# Designing a nanobody against the replication protein A 14 kDa subunit

The starting design is a 116-residue nanobody, modelled against the 14 kDa subunit of replication protein A from Chlamydomonadales.

Target: MEDPIPRVNFETMQRYHGKKVTLCCQISQIENGQVRVMTADKGEVTVVGGATPYEGRFVEVLGTVANPNTIQEIEHTNLSDNFSLDMYNELVKLSHKDAYMGMFST

Starting nanobody: QVQLVESGGGLVRTGGSLRLSCAASGSISEFTQMKWYRQAPGLQREWIATIYPKLKPYYASSVEGRFTGSRENEETVYLYLNNLEPEDTAVYYCEVFDYETIQYYWGQGTQVTVSS

The predicted pose of the binder on its target:
């Protein structure tokens, strides 16, 4: 059984350089085969390497964090226009509570 | 519309320092971030730093530890370039992303030239 792929926003994705993440986001620009997206914490990320078109306003991206500004896409799923980035961001925050990790790492 | 003006570029020797500034004006009601990019001759544009209103700045590995970004106010950010090397020679651009309007704006760029 593989470990779960974490759901991230811009701040938390910085913990996963070189690793797979899932990012739900809003499309902000599509230009020259690159897709720029707004994260739930109002960051901005470039998604590269996508094979299929992005459509609609919201997408879920599975990819590898290549640098602080870039995700290399593995695949994406278009989301409903009713998707809530604010609710997604609360999920991300709950799943990344650092208080307990700090206690156990000392 | 937002207008961006970069300044502070120039000619410096290896090991020198510069402060770049990016000033935004116009009808930005609120924006989430300003980014610094650079483009060296014959190369593609490279992202180098992102300055957020509420998050700490993030840097490309090529400049981390040497370059420092800061926000003076809602309209102006700085990029401090330290320990400059000839490979830092490029035109430096700022970009703003306005998350309320989902719009991007660019400046004209400022030239940084690092001589040996």
């Amino acid at each position: 059984m593989e470990d779960p792929i974490p759901r991230v926003n811009f701040e938390t994705m910085q913990r996963y350089h070189g690793k797979k993440v899932t990012l739900c986001c809003q499309i902000s620009q599509i230009e020259n085969g690159q897709v720029r997206v707004m994260t739930a914490d109002k960051g901005e990320v470039t998604v590269v390497g996508g094979a299929t078109p992005y459509e609609g306003r919201f997408v879920e991206v599975l990819g590898t964090v290549a640098n602080p500004n870039t995700i290399q896409e593995i695949e994406h799923t278009n989301l409903s226009d009713n998707f809530s980035l604010d609710m997604y961001n609360e999920l991300v925050k709950l799943s990344h509570k650092d208080a307990y990790m700090g206690m156990f790492s000392t | 519309q937002v207008q961006l003006v970069e300044s502070g570029g120039g000619l410096v020797r290896t090991g020198g320092s510069l402060r770049l500034s990016c000033a935004a004006s116009g009808s930005i009601s609120e924006f989430t971030q300003m980014k610094w990019y650079r483009q060296a001759p014959g190369l593609q544009r490279e992202w180098i730093a992102t300055i957020y209103p509420k998050l700490k700045p993030y840097y490309a590995s090529s400049v981390e530890g040497r370059f420092t970004g800061s926000r003076e106010n809602e309209e102006t950010v700085y990029l401090y370039l330290n320990n400059l090397e000839p490979e830092d020679t490029a035109v430096y651009y700022c970009e703003v992303f306005d998350y309320e309007t989902i719009q991007y704006y660019w400046g004209q760029g400022t030239q940084v030239t690092v001589s040996s």

Numbering runs sequentially along each chain, not by an antibody scheme. The nanobody's CDR2 lies against target Phe10, Gln14 and Pro68, while CDR3 covers a strand surface bearing target Ser28, Arg36, Met38 and Glu44. Binder Lys35 forms a salt bridge with target Glu44, and binder Glu95 with target Arg36.

All structures and effects described here are model predictions, plausible but untested by experiment. Each step makes substitutions in the incumbent, the best design so far.

## Step 1: I102V

Binder Ile102, in CDR3, rests against target Ser28. The predicted effect of shortening it to valine is positive, and this variant becomes the incumbent. Val102 keeps Ser28 and also touches target Met38, so the smaller hydrophobic group may fit more snugly between them.

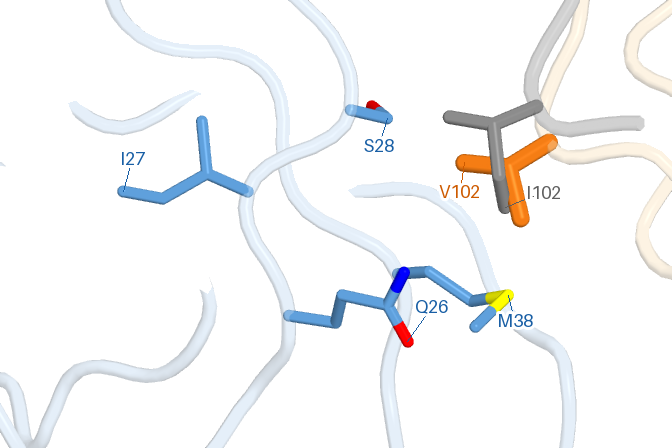
I102V, with the old side chain in gray, the new one in orange, and target Gln26, Ile27, Ser28 and Met38 in blue. Only one of the repeated predictions is pictured each time, with dashes for its possible hydrogen bonds; the description keeps to bonds found in a majority of the models.

## Step 2: Q33S, T50N, Y99Q, Y104Q

Binder Gln33 hydrogen-bonds to the backbone of target Glu44, and Thr50 to target Asn69. Tyr99 lies on target Met38 and Lys42, while Tyr104 spans target Ser28, Gln29, Arg36 and Glu44. The variant is a far poorer predicted binder and has no reliable pose. Losing two aromatic rings may matter, but the four substitutions cannot be separated.

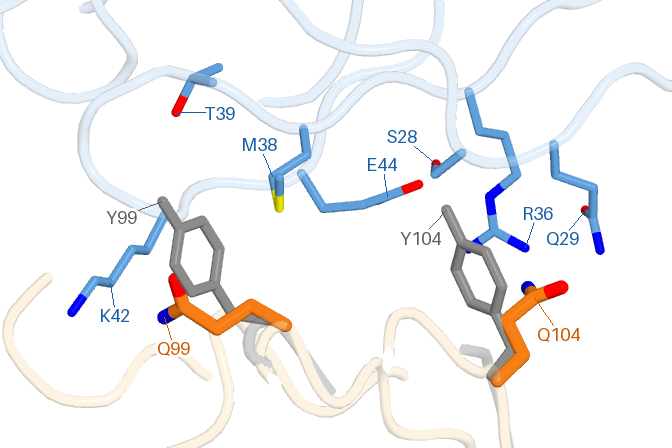
Y104Q and Y99Q, overlaid on the incumbent's pose near target Ser28, Arg36, Met38, Lys42 and Glu44.

## Step 3: Y58N

In the incumbent, CDR2 residue Tyr58 leans on target Asn67 and Pro68. With asparagine there, the nanobody is expected to be a weaker binder. Asn58 reaches only Pro68, and binder Val102 loses target Met38. A small amide probably cannot replace the broad face that a ring offers proline.

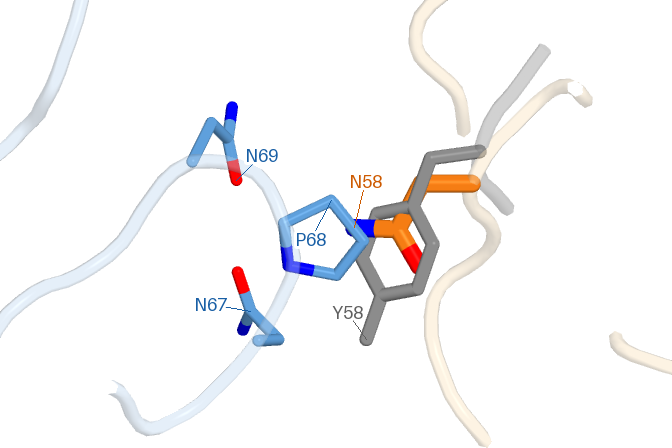
Y58N beside target Asn67, Pro68 and Asn69.

## Step 4: F31N, Y52W, F97I, Y99L

Binder Phe31 touches target Lys42, and Tyr52 contacts target Phe10 and hydrogen-bonds to Asn69. In CDR3, Phe97 covers target Ser28, Met38 and Glu44, and Tyr99 meets target Met38 and Lys42. The predicted effect is strongly negative, and the model finds no convincing placement. Three rings vanish and another grows, so no single cause stands out.

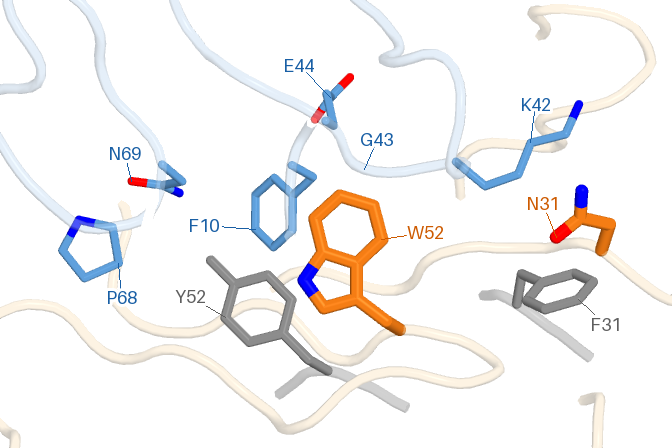
Y52W and F31N, with target Phe10, Lys42, Glu44, Pro68 and Asn69.

## Step 5: V102T

Binder Val102 sits against target Ser28 and Met38. Threonine, similar in shape but with a hydroxyl replacing one methyl, gives a poorer predicted binder. It loses both contacts and only grazes target Gln26, suggesting that this spot needs nonpolar character as well as compact size.

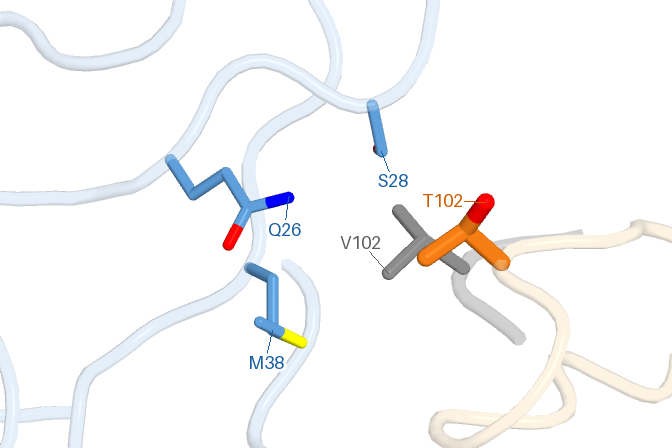
V102T near target Gln26, Ser28 and Met38.

## Step 6: Y104A

Tyr104 in CDR3 hydrogen-bonds to target Ser28 and Glu44 and lies against Gln29 and Arg36. The alanine variant is expected to be a much weaker binder, and no dependable pose emerges. A methyl offers neither the ring's surface nor its hydroxyl, so this tyrosine is probably an anchor.

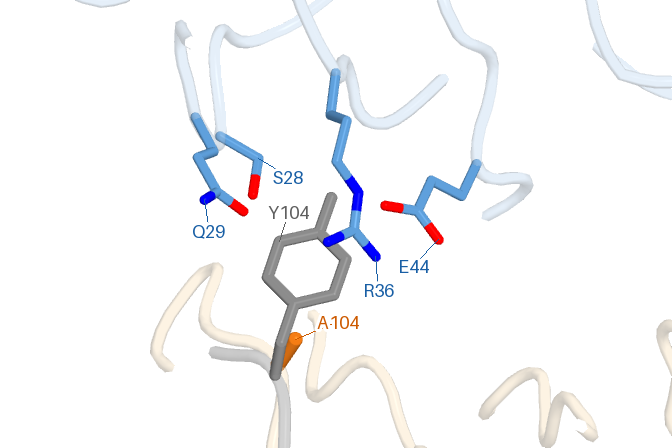
Y104A with target Ser28, Gln29, Arg36 and Glu44.

## Step 7: F97H

Binder Phe97 lies across target Ser28, Met38 and Glu44. For histidine, the predicted effect is sharply negative. His97 keeps only Met38, and the disturbance spreads: binder Tyr104 loses its bond to target Ser28, and binder Gln33 trades the target Glu44 backbone for Asn69. Binder Glu95 also ends up near the like charge of Glu44. The smaller, more polar ring seems unable to hold this cluster together.

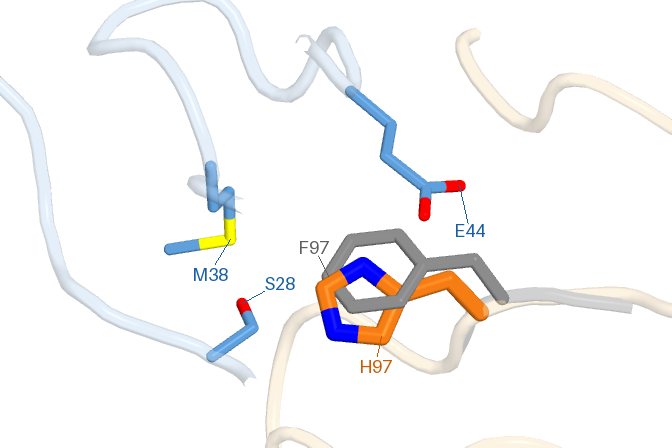
F97H with target Ser28, Met38 and Glu44.

## Step 8: Y104R

Arginine replaces binder Tyr104, which bonds to target Ser28 and Glu44 and adjoins Gln29 and Arg36. The result is a far poorer predicted binder. The nanobody docks differently, with Arg104 forming a salt bridge to target Glu11. The original site may reject a positive charge next to target Arg36, and the new ion pair does not compensate.

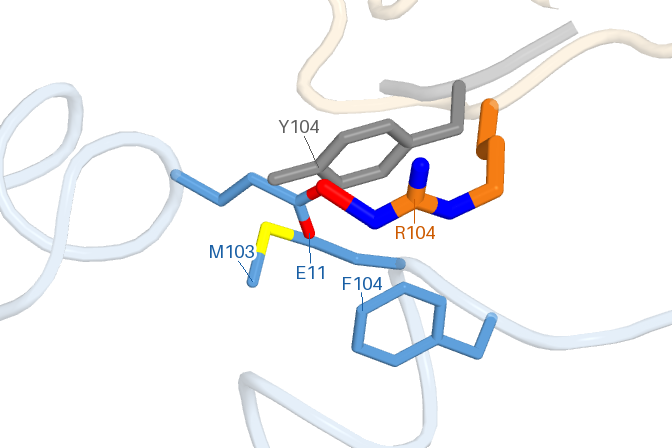
Y104R in superposed models, with target Glu11, Met103 and Phe104.

## Step 9: Y52F

Tyr52 in CDR2 touches target Phe10 and hydrogen-bonds to Asn69. Without its hydroxyl, the nanobody is expected to be a stronger binder, and it takes over as incumbent. Phe52 nestles against target Phe10, Pro68 and Asn69, while binder Lys35 picks up a hydrogen bond to Asn69. The plain ring probably settles better into this partly hydrophobic patch.

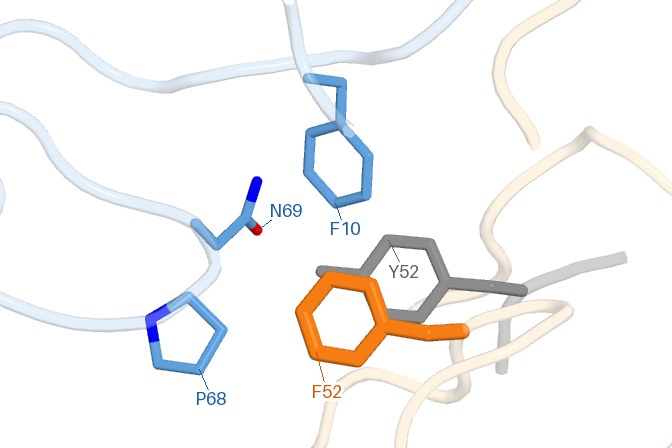
Y52F among target Phe10, Pro68 and Asn69.

## Step 10: Y58D

Binder Tyr58, still resting on target Asn67 and Pro68, becomes aspartate. The predicted effect is strongly negative. The pose shifts, and Asp58 pairs with target Lys42. Binder Phe52 and Leu55 both leave target Phe10, and binder Lys35 loses Asn69. As with asparagine, the ring's packing is gone, and the charge may also draw the loop elsewhere.

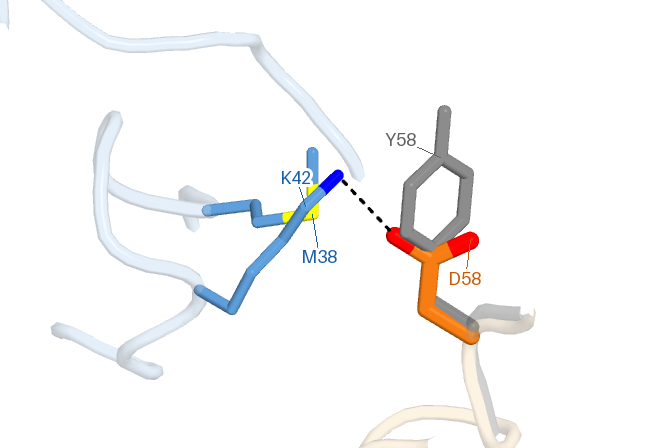
Y58D in superposed models, with target Met38 and Lys42.

## Step 11: Y99A

Tyr99 in CDR3 now touches only target Lys42. Cutting it back to alanine leaves predicted binding about the same, and the incumbent stays. Ala99 still reaches Lys42, so the ring apparently adds little.

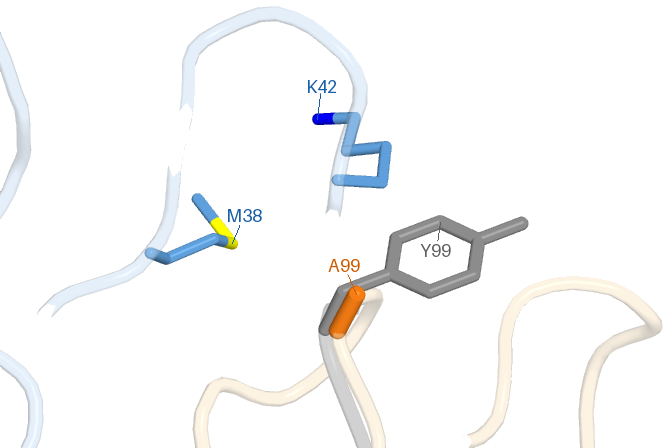
Y99A near target Met38 and Lys42.

## Step 12: I28D, L55I, Y99S, E100L

Binder Ile28 and Glu100 have no steady target contacts. Leu55 rests on target Phe10 and Gln14, and Tyr99 on target Lys42. This variant is a better predicted binder, and all four substitutions enter the incumbent.

Ile55 and Ser99 keep their predecessors' partners, while Asp28 and Leu100 still have none. Binder Thr32 gains a hydrogen bond to the backbone of target Lys42, and binder Gln33 adds another to target Glu44. CDR1 may be seated better, but no one substitution can take the credit.

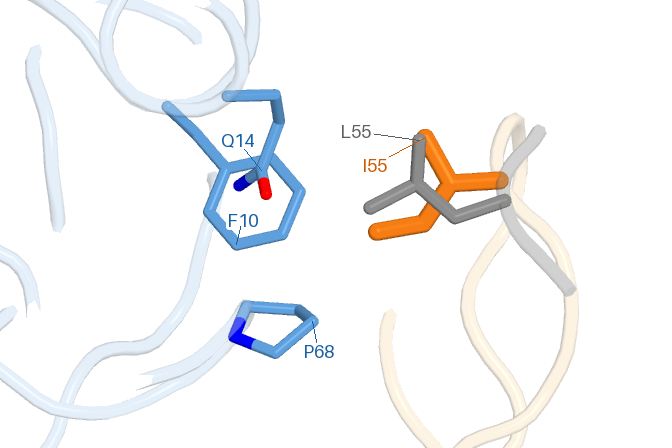
L55I with target Phe10, Gln14 and Pro68.

## Step 13: Q33L, F52V, I55H, F97Q

Binder Gln33 bonds to the side chain and backbone of target Glu44. Phe52 and Ile55 share target Phe10, and Phe97 covers target Met38 and Glu44. The variant is expected to be a much weaker binder, and its placement is uncertain. Removing hydrogen bonding and two rings together probably undermines both sides of the interface.

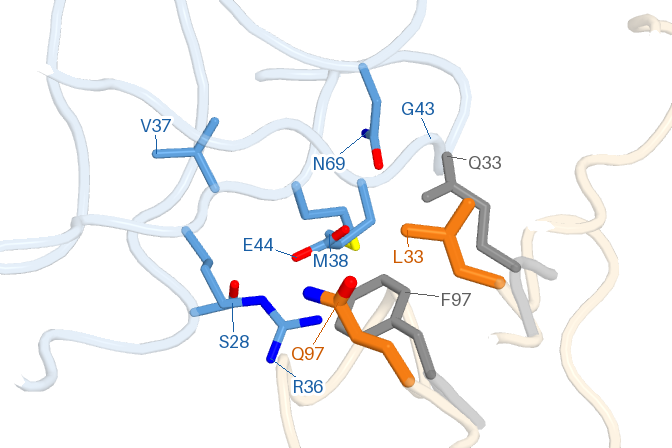
Q33L and F97Q, overlaid on the incumbent's pose near target Ser28, Met38, Glu44 and Asn69.

## Step 14: Q33Y

Here only Gln33, CDR1's hydrogen-bonding partner for target Glu44, changes. Tyrosine has a negative predicted effect. Its ring touches target Phe10, Gly43 and Glu44, but the Glu44 hydrogen bonds disappear, as does the one from binder Lys35 to target Asn69. Extra packing seems a poor exchange for a well-placed amide.

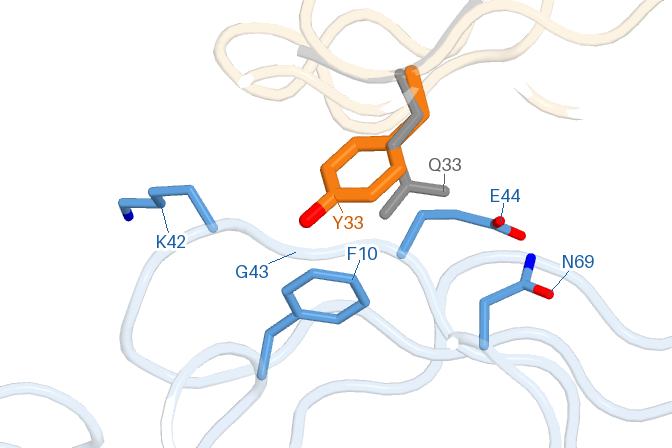
Q33Y with target Phe10, Gly43, Glu44 and Asn69.

## Step 15: F97I

Binder Phe97 lies on target Met38 and Glu44. Isoleucine keeps the position hydrophobic and gives a far poorer predicted binder. Ile97 touches both residues, but binder Gln33 loses its side-chain bond to Glu44, and Met38 now meets binder Ser99 instead of Val102. These changes hardly explain so large a drop. Together with histidine, the result suggests that both a flat ring and nonpolar character matter.

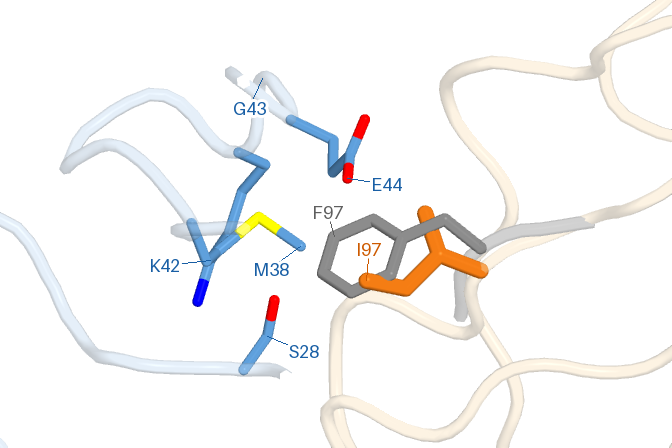
F97I with target Ser28, Met38, Lys42 and Glu44.

## Step 16: T50P

Thr50, at the start of CDR2, only brushes target Asn69. With proline, the predicted effect is heavily negative. Pro50 makes no steady contact, and binder Phe52 loses target Pro68. Proline restricts the backbone and lacks an amide hydrogen, so it may distort the strand that positions CDR2.

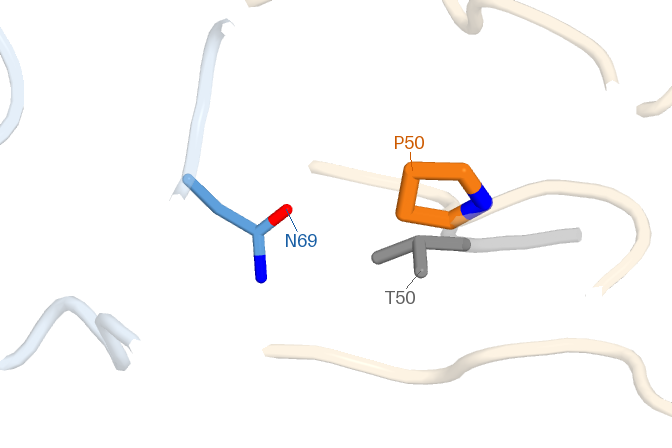
T50P near target Asn69.

## Step 17: T50N, F52E, I55V, Y104N

Binder Thr50 grazes target Asn69, Phe52 and Ile55 cover target Phe10, and Tyr104 bonds to target Ser28 and Glu44. This combination is expected to be a far weaker binder, with no trustworthy pose. Losing Tyr104 could be enough, judging by alanine and arginine, and a charge facing Phe10 may add to the cost.

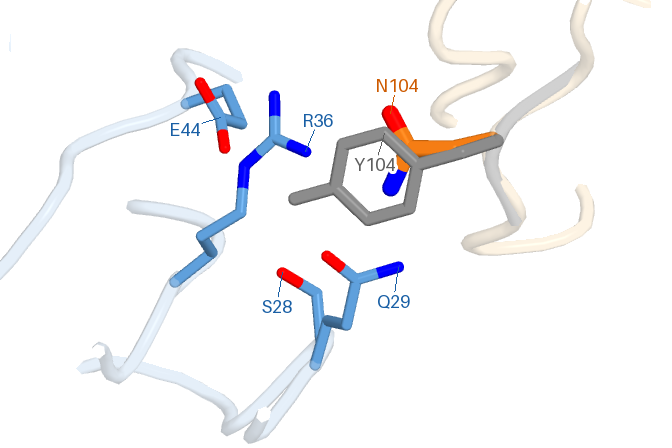
Y104N, overlaid on the incumbent's pose with target Ser28, Gln29, Arg36 and Glu44.

## What this target wants

The best design is the incumbent from step 12, carrying I28D, Y52F, L55I, Y99S, E100L and I102V. It is a far better predicted binder than the start, and its interface is modelled with confidence.

Final nanobody: QVQLVESGGGLVRTGGSLRLSCAASGSDSEFTQMKWYRQAPGLQREWIATIFPKIKPYYASSVEGRFTGSRENEETVYLYLNNLEPEDTAVYYCEVFDSLTVQYYWGQGTQVTVSS

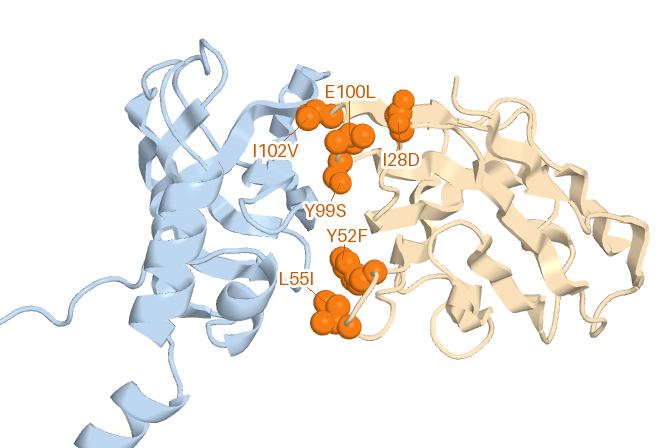
The final complex, with the target in pale blue, the binder in pale orange, and side chains that differ from the start as orange spheres.

On the target's strand surface, the predictions favor binder Tyr104 bonding to Ser28 and Glu44, Phe97 covering Met38, and a compact, nonpolar Val102 alongside. They also favor the amide of binder Gln33 at target Glu44. The salt bridges from binder Lys35 and Glu95 remain in the final model, though neither residue is substituted.

Around target Phe10 and Pro68, the predictions favor rings: phenylalanine at binder position 52 and tyrosine at 58, with leucine or isoleucine nearby at 55. Binder position 99 can be small.

The changes to avoid, on these predictions, are removing the ring at binder position 58 or 104, using histidine or isoleucine at 97, making 102 polar, and putting tyrosine at 33 or proline at 50. A new salt bridge is no advantage when the nanobody must leave its aromatic contacts to form it.